# Side-chain changes in a minibinder for Replication factor A protein 3

The target is Replication factor A protein 3 from Sporidiobolaceae.

Target sequence: MDRPTPRVNAAKLAEYSTGKVVRIIGKVLSLENDQALLETSDKGQVTVKLMKDSNLADTFVEVIGKKSGDAVVTELSSQNLGESIDLELANKVVELTHAYPDVFPTNE

Starting minibinder, 71 residues: PSKEEIKFLVAIAEAHVLLYKMPKLRKRIIKAYIKEMERMGLAKDVIDLAKKAYREGNNKVLDKIVNKIKQ

In silico complex, binder last:
Amino acid sequence: MDRPTPRVNAAKLAEYSTGKVVRIIGKVLSLENDQALLETSDKGQVTVKLMKDSNLADTFVEVIGKKSGDAVVTELSSQNLGESIDLELANKVVELTHAYPDVFPTNE
Amino acid sequence: PSKEEIKFLVAIAEAHVLLYKMPKLRKRIIKAYIKEMERMGLAKDVIDLAKKAYREGNNKVLDKIVNKIKQ
């Protein structure tokens, strides 16, 4: 198993280079044909450029995508997570994984 | 805790986040993590905490996981 895709919030996403693949959990604030606006676990905002056949529909989602601009991720895949998740815990997970890079290596 | 212990505790916390609406799947996955932790001979206090998370799945147990990792 190769290294896992790093989990980010808005603050951590800003530290990654364009082209890096990341994983983001967030609350859908708006959903349009070609993009979604997510509230991230640290209460920031990230724009997701949706793939043509995107299946995002739930209030909370996980997106795996390629950083493609400041606070912009282009969707590679996504998963609906339902109408209620613990975003505060999700943010603690993001922070813990970046606090222990010898356990959770990243490609930054 | 060791690198592997931290990895499993974070994975358990992730299961609570991602599988909030699927408790049967969440429990099955956490049980599999516990079996692997036992096979690897990880510390008993860490394994006991994972078992508590398997049984209870509440915010107090998740807070204990976060605090254990930070030690």

All structures and outcomes here are computational predictions of the binding interface, not measurements.

## K7N

The starting design is the first lead. Its Lys7, in helix 1, rests against the target's Val103, and this variant shortens it to asparagine.

Predicted affinity falls sharply, so Lys7 stays. The variant cannot be placed reliably on the target, leaving its contacts unknown. One possibility is that lysine's long hydrocarbon stem covers Val103 in a way that a short, polar asparagine cannot.

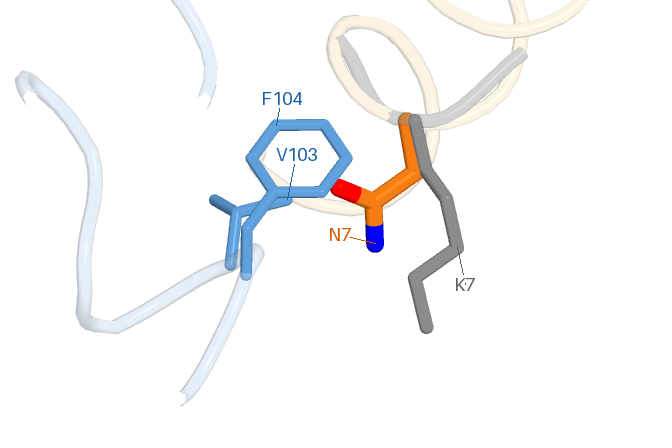
K7N overlaid on the earlier design's pose, with the old side chain gray, the new one orange, and target residues Val103 and Phe104 blue. Each close-up shows one of several predicted models, with close polar atoms joined by dashes; only those that persist from model to model count as bonds in the text.

## K21N

Lys21 sits in a binder loop, where it only grazes the target's Gly82. Here it becomes asparagine.

The change is predicted to be strongly advantageous, and this variant becomes the current lead. Asn21 hydrogen-bonds to the backbone of target residues Leu81 and Ser84, while the binder's Ile6 gains contact with the target's Val103. The short amide probably sits at a good distance to pair with exposed backbone, and has less flexibility to lose than lysine.

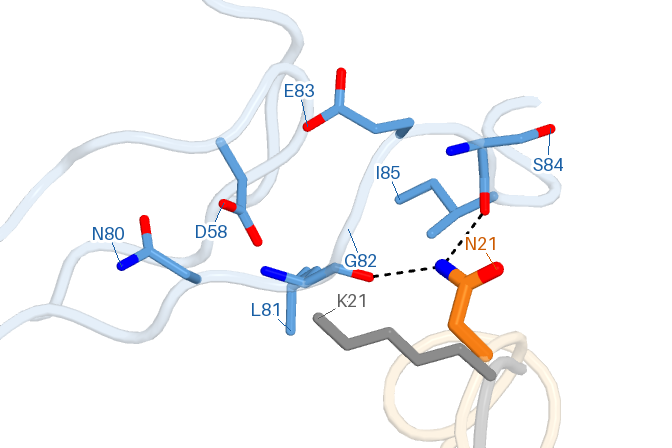
K21N beside the target's Asp58 and the stretch from Asn80 to Ile85.

## E14D

In the current lead, Glu14 of helix 1 lies against the target's Arg7 and Val93, forming a salt bridge with the arginine. Aspartate offers the same charge on a side chain one carbon shorter.

Predicted affinity drops steeply, and the change is discarded. Asp14 keeps the salt bridge but loses the packing against both residues, which suggests that reach matters here as well as charge.

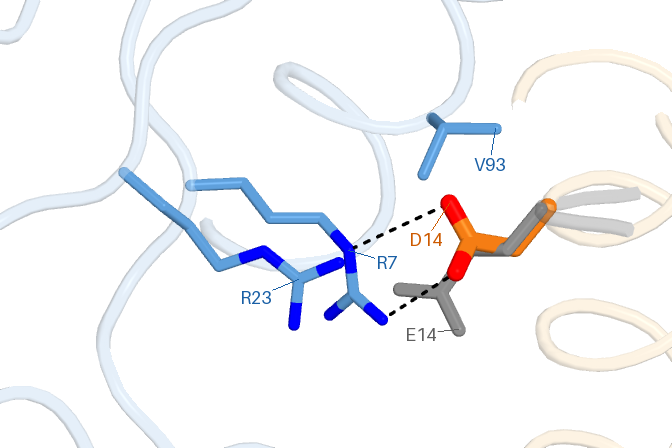
E14D with target residues Arg7, Arg23 and Val93.

## I69W

Ile69, in binder helix 4, touches the target's Leu96 and Tyr100 and makes a backbone hydrogen bond to Tyr100. This variant enlarges it to tryptophan.

The swap is predicted to be highly damaging, so Ile69 remains. Trp69 retains the hydrogen bond and the Leu96 contact but no longer packs against Tyr100. The binder's Leu62 and Lys70 also lose their target contacts, while its Val10 and Asn59 gain new ones. The bulky ring seems to shift how the binder sits.

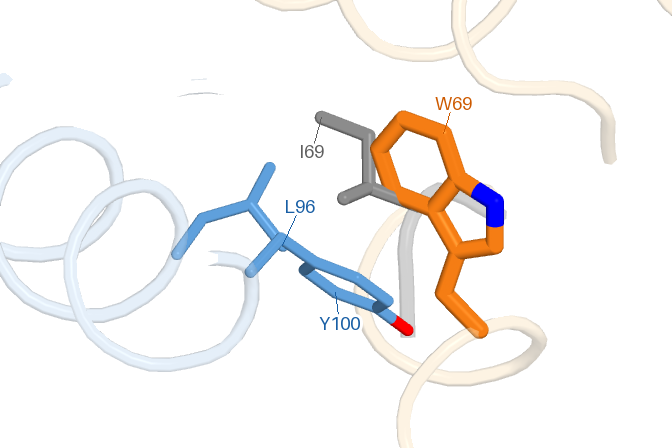
I69W with the target's Leu96 and Tyr100, the old binder overlaid on the new pose.

## V17A

Val17 of binder helix 1 nestles against the target's Leu89 and Ala90. Changing it to alanine trims away two methyl groups.

The result is a large fall in predicted affinity, and the current lead stands. Ala17 still touches both residues and adds a backbone-to-backbone hydrogen bond with the target's Asp86. However, the binder's Leu18 and Asn21 both lose their hold on the target's Leu81. Valine may act as a spacer that keeps these neighbours aligned.

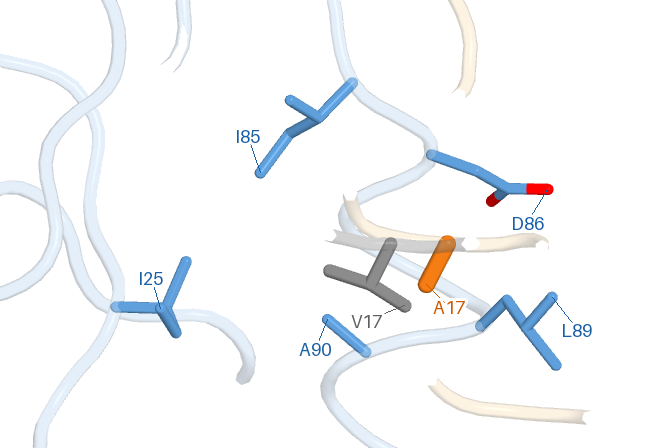
V17A among target residues Ile25, Ile85, Asp86, Leu89 and Ala90.

## V17L

The same Val17, against the target's Leu89 and Ala90, now grows to leucine.

Predicted affinity again falls a long way, and valine is kept. Leu17 holds both contacts and reaches the target's Ile25, but the binder's Leu18 loses Ile25 and its Ile6 loses Val103. The longer side chain appears to displace a neighbour and disturb packing along the helix.

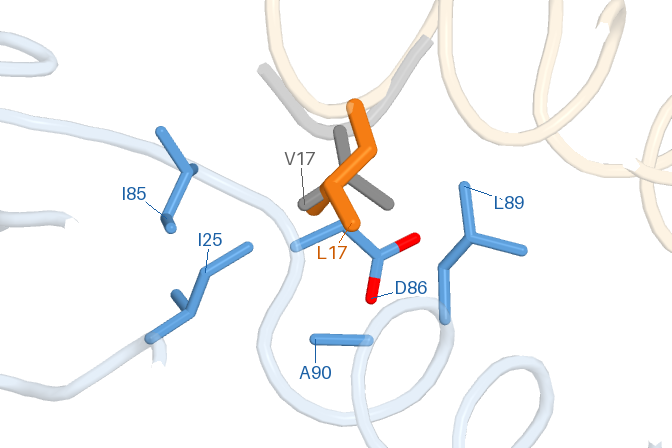
V17L with the target's Ile25, Ile85, Asp86, Leu89 and Ala90.

## V66A

In binder helix 4, Val66 leans on the target's Leu96. This variant reduces it to alanine.

The change is predicted to be severely damaging and is dropped. Ala66 hardly reaches Leu96. Although alanine generally favors helices, that apparently cannot make up for the lost hydrophobic contact.

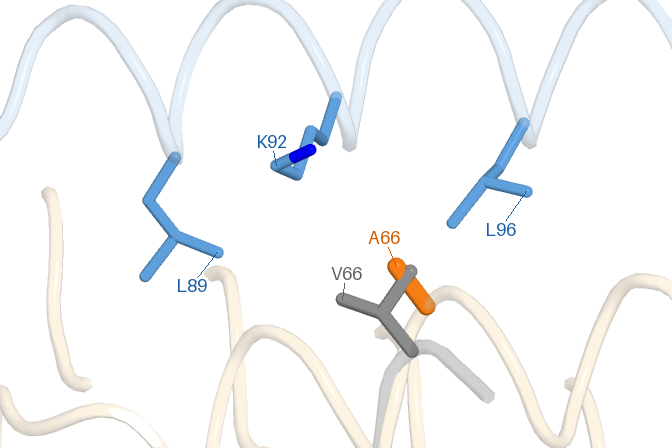
V66A facing target residues Leu89, Lys92 and Leu96.

## E14Q

The binder's Glu14, which pairs with the target's Arg7 and touches Val93, becomes glutamine, similar in length but uncharged.

Predicted affinity falls markedly, so Glu14 stays. Gln14 still lies against Arg7, but the salt bridge and the Val93 contact are gone, and the binder's Leu18 loses the target's Ile25. Together with E14D, this suggests that the position needs both glutamate's charge and its length.

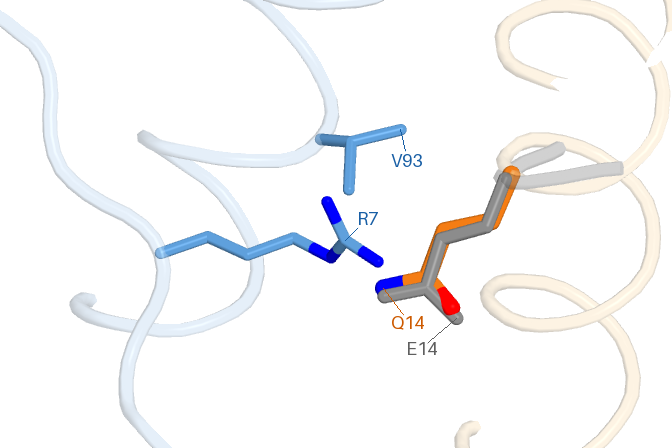
E14Q next to the target's Arg7 and Val93.

## I6F

Ile6, in helix 1 of the current lead, meets a hydrophobic cluster formed by the target's Tyr100, Val103 and Phe104. Phenylalanine puts an aromatic ring in its place.

This is predicted to be very damaging, and the change is left behind. Phe6 touches the same residues, and the binder's Lys7 gains Phe104 while its Glu14 loses Val93. The contacts do not explain so large a loss, though a flat ring may fit less comfortably than a branched side chain.

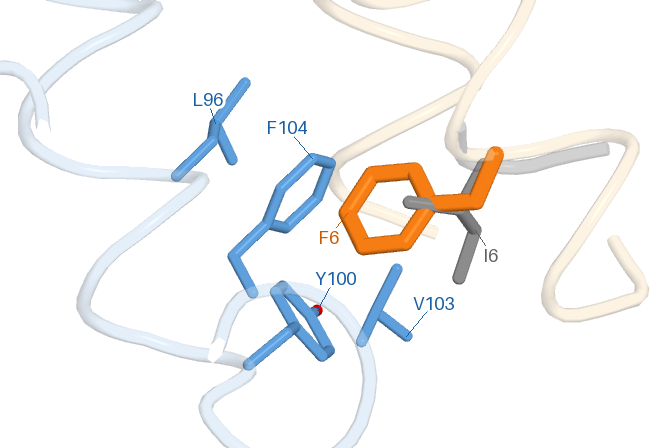
I6F with target residues Leu96, Tyr100, Val103 and Phe104.

## V17I

Isoleucine now replaces the binder's Val17 against the target's Leu89 and Ala90, keeping valine's branching near the backbone and adding one carbon.

Predicted affinity falls, though less than with alanine or leucine, and the current lead holds. Ile17 keeps both contacts and adds the target's Val93, which the binder's Glu14 loses. Valine's shape may be partly preserved, but the three substitutions point to a site with little tolerance for a different size.

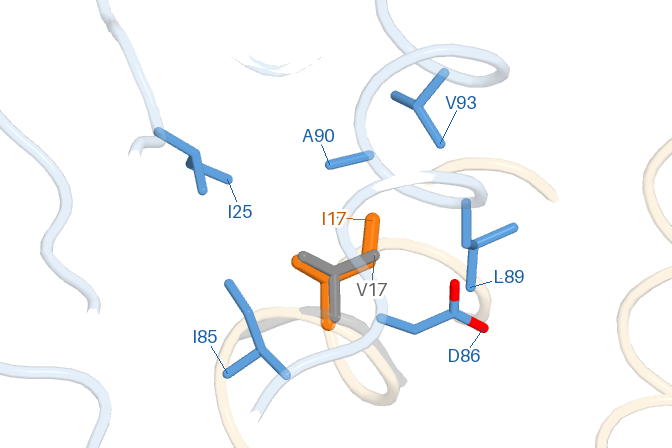
V17I amid the target's Ile25, Ile85, Asp86, Leu89, Ala90 and Val93.

## I69R

The binder's Ile69, packed against the target's Leu96 and Tyr100, is exchanged for a long, positively charged arginine.

A steep drop in predicted affinity rules out the change. Arg69 only brushes Tyr100, without the earlier packing or backbone hydrogen bond, and the binder's Lys70 loses Leu96. New contacts from binder residues Ala13 and Asn59 do not compensate. With tryptophan also disfavored, this spot seems to suit a compact hydrophobic residue.

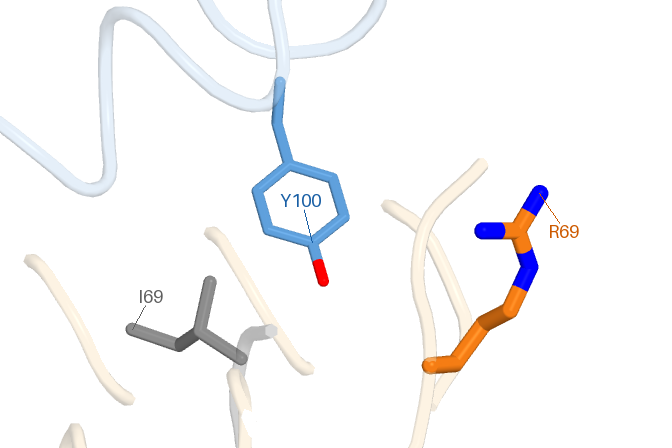
I69R beside the target's Tyr100, the old binder overlaid on the new pose.

## V10W

Val10 in binder helix 1 sits against the target's Phe104. This variant substitutes tryptophan, the largest side chain.

The change is predicted to be heavily damaging, so Val10 is retained. No dependable bound arrangement emerges from which to read contacts. Most likely the ring system is too large for the space between helix 1 and the target.

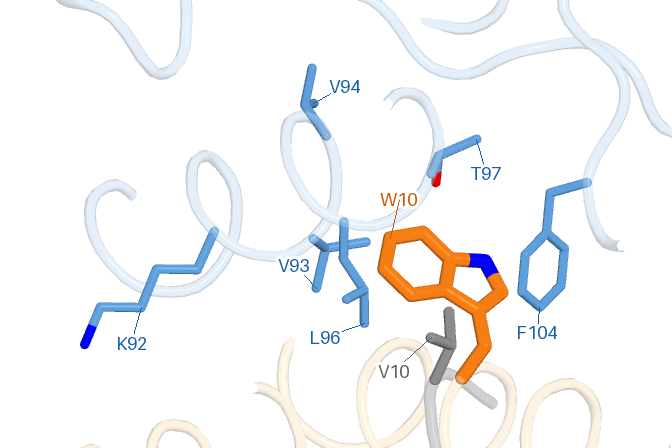
V10W with target residues Lys92, Val93, Val94, Leu96, Thr97 and Phe104.

## V66E

The binder's Val66, in contact with the target's Leu96, changes to negatively charged glutamate.

Predicted affinity falls far below that of the current lead, which keeps its valine. Glu66 still touches Leu96 and even forms a salt bridge with the target's Lys92, so its contacts alone do not account for the result. Stripping water from a charge beside a leucine may cost more than the salt bridge returns.

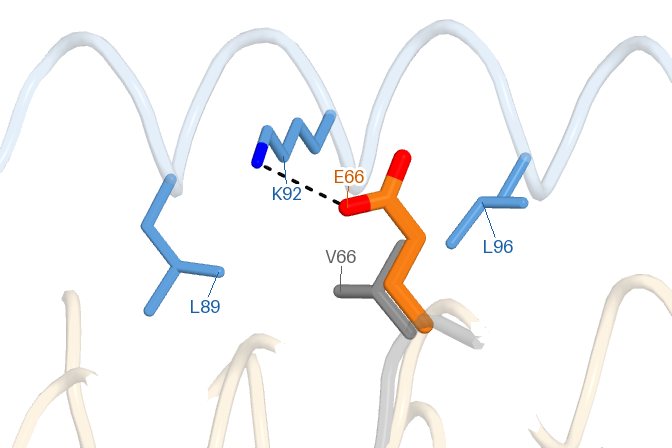
V66E near the target's Leu89, Lys92 and Leu96.

## A13L

Ala13, in binder helix 1, makes only glancing contact with the target's Leu89 and Val93. Here it is extended to leucine.

Predicted affinity rises, and this variant, carrying both K21N and A13L, becomes the current lead. Leu13 packs against both target residues, probably filling space that alanine leaves empty. The binder's Glu14 gives up Val93 and its Leu62 gives up Leu89. That Glu14 contact also disappears in many damaging variants, so its loss alone is unlikely to explain them.

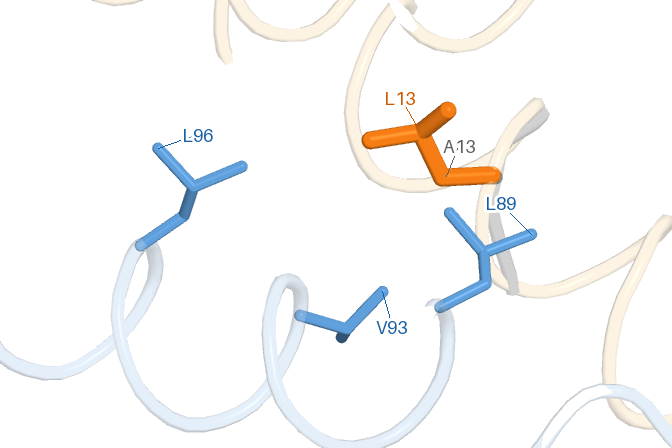
A13L facing target residues Leu89, Val93 and Leu96.

## K3A

Near the start of binder helix 1, Lys3 lies against the target's Asp102 and Val103. This variant cuts it back to alanine.

The change is predicted to be tolerated, but brings no gain and is not carried forward. Ala3 loses Asp102 and scarcely meets Val103. Contacts so near the end of the helix may be too exposed and mobile to contribute much.

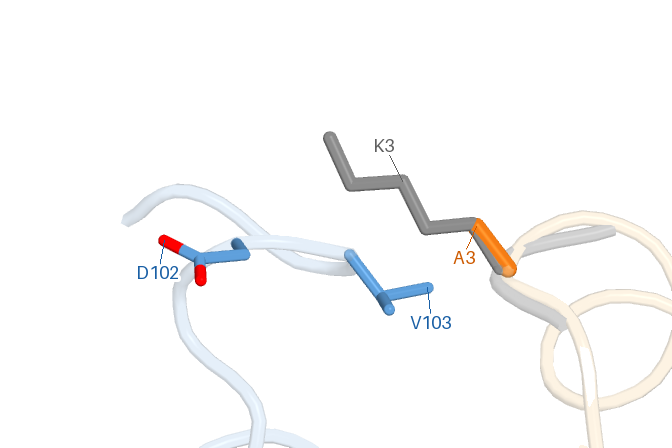
K3A with the target's Asp102 and Val103.

## N59H

Asn59 of binder helix 4, which just skims the target's Asp86, becomes histidine.

Predicted affinity is essentially unchanged, and the current lead keeps Asn59. His59 makes no consistent contact with the target, suggesting that this position lies at the margin of the interface.

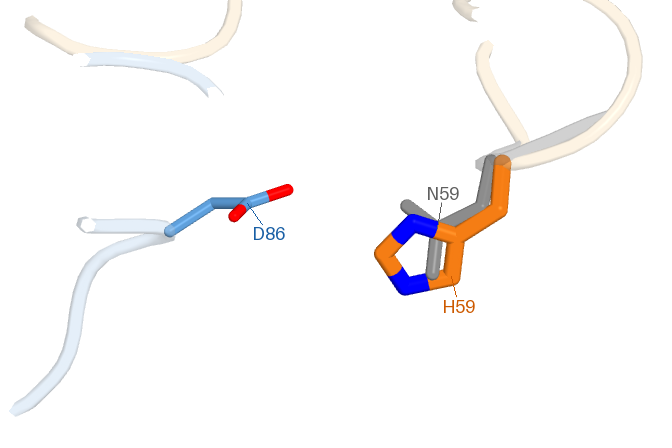
N59H and the target's Asp86.

## L62M

In the current lead, Leu62 of helix 4 is only loosely in touch with the target's Leu89. This variant replaces it with the more flexible methionine.

The swap is predicted to be about neutral, so Leu62 stays. Met62 and the binder's His16 now pack against Leu89, while its Leu13 loses that contact. The target residue seems simply to trade partners, with no net benefit.

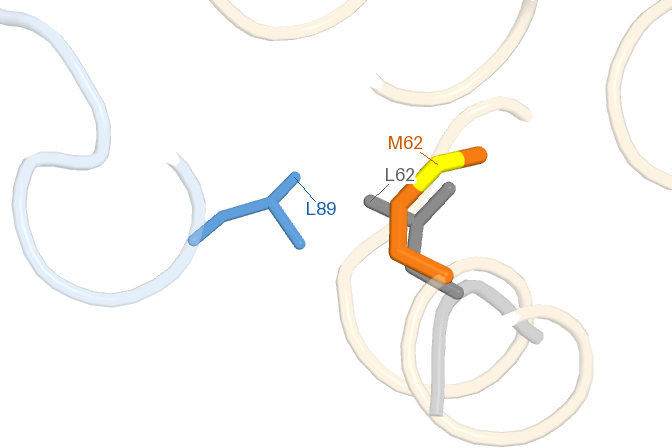
L62M beside the target's Leu89.

## The final design and what this target wants

The best design overall carries K21N and A13L, and its predicted affinity is far higher than that of the starting design.

Final sequence: PSKEEIKFLVAILEAHVLLYNMPKLRKRIIKAYIKEMERMGLAKDVIDLAKKAYREGNNKVLDKIVNKIKQ

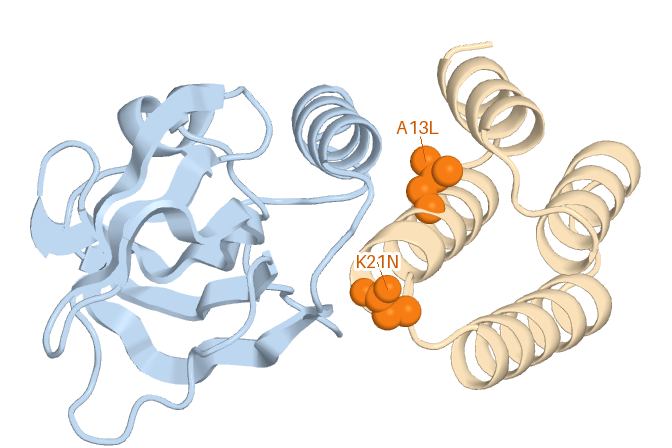
The final complex, with the target pale blue, the binder pale orange, and the changed side chains Leu13 and Asn21 as orange spheres.

The predictions favor closely fitted aliphatic side chains along the target's hydrophobic surface. On binder helix 1, Leu13 and Val17 cover the target's Leu89, Ala90 and Val93, Leu18 meets Ile25 and Leu81, and Ile6 and Val10 engage the cluster of Tyr100, Val103 and Phe104. On helix 4, Val66 and Ile69 supply compact hydrophobic groups against the target's Leu96, with Ile69 also reaching Tyr100.

Among polar residues, the predictions favor particular lengths: a short asparagine at binder position 21 for the backbone of the target's Leu81 and Ser84, a glutamate at 14 for its Arg7, and a long lysine at 7 over its Val103. The binder's Asp63 also pairs with the target's Lys92, though no variant tests it.

The predictions argue against large aromatics at binder positions 6, 10 and 69, glutamate or alanine at 66, arginine at 69, and resizing Val17. Positions 3, 59 and 62 tolerate the changes tried. Both predicted gains come where a side chain hardly reaches the target and its replacement matches the surface opposite, with an amide for exposed backbone and a leucine for a hydrophobic patch.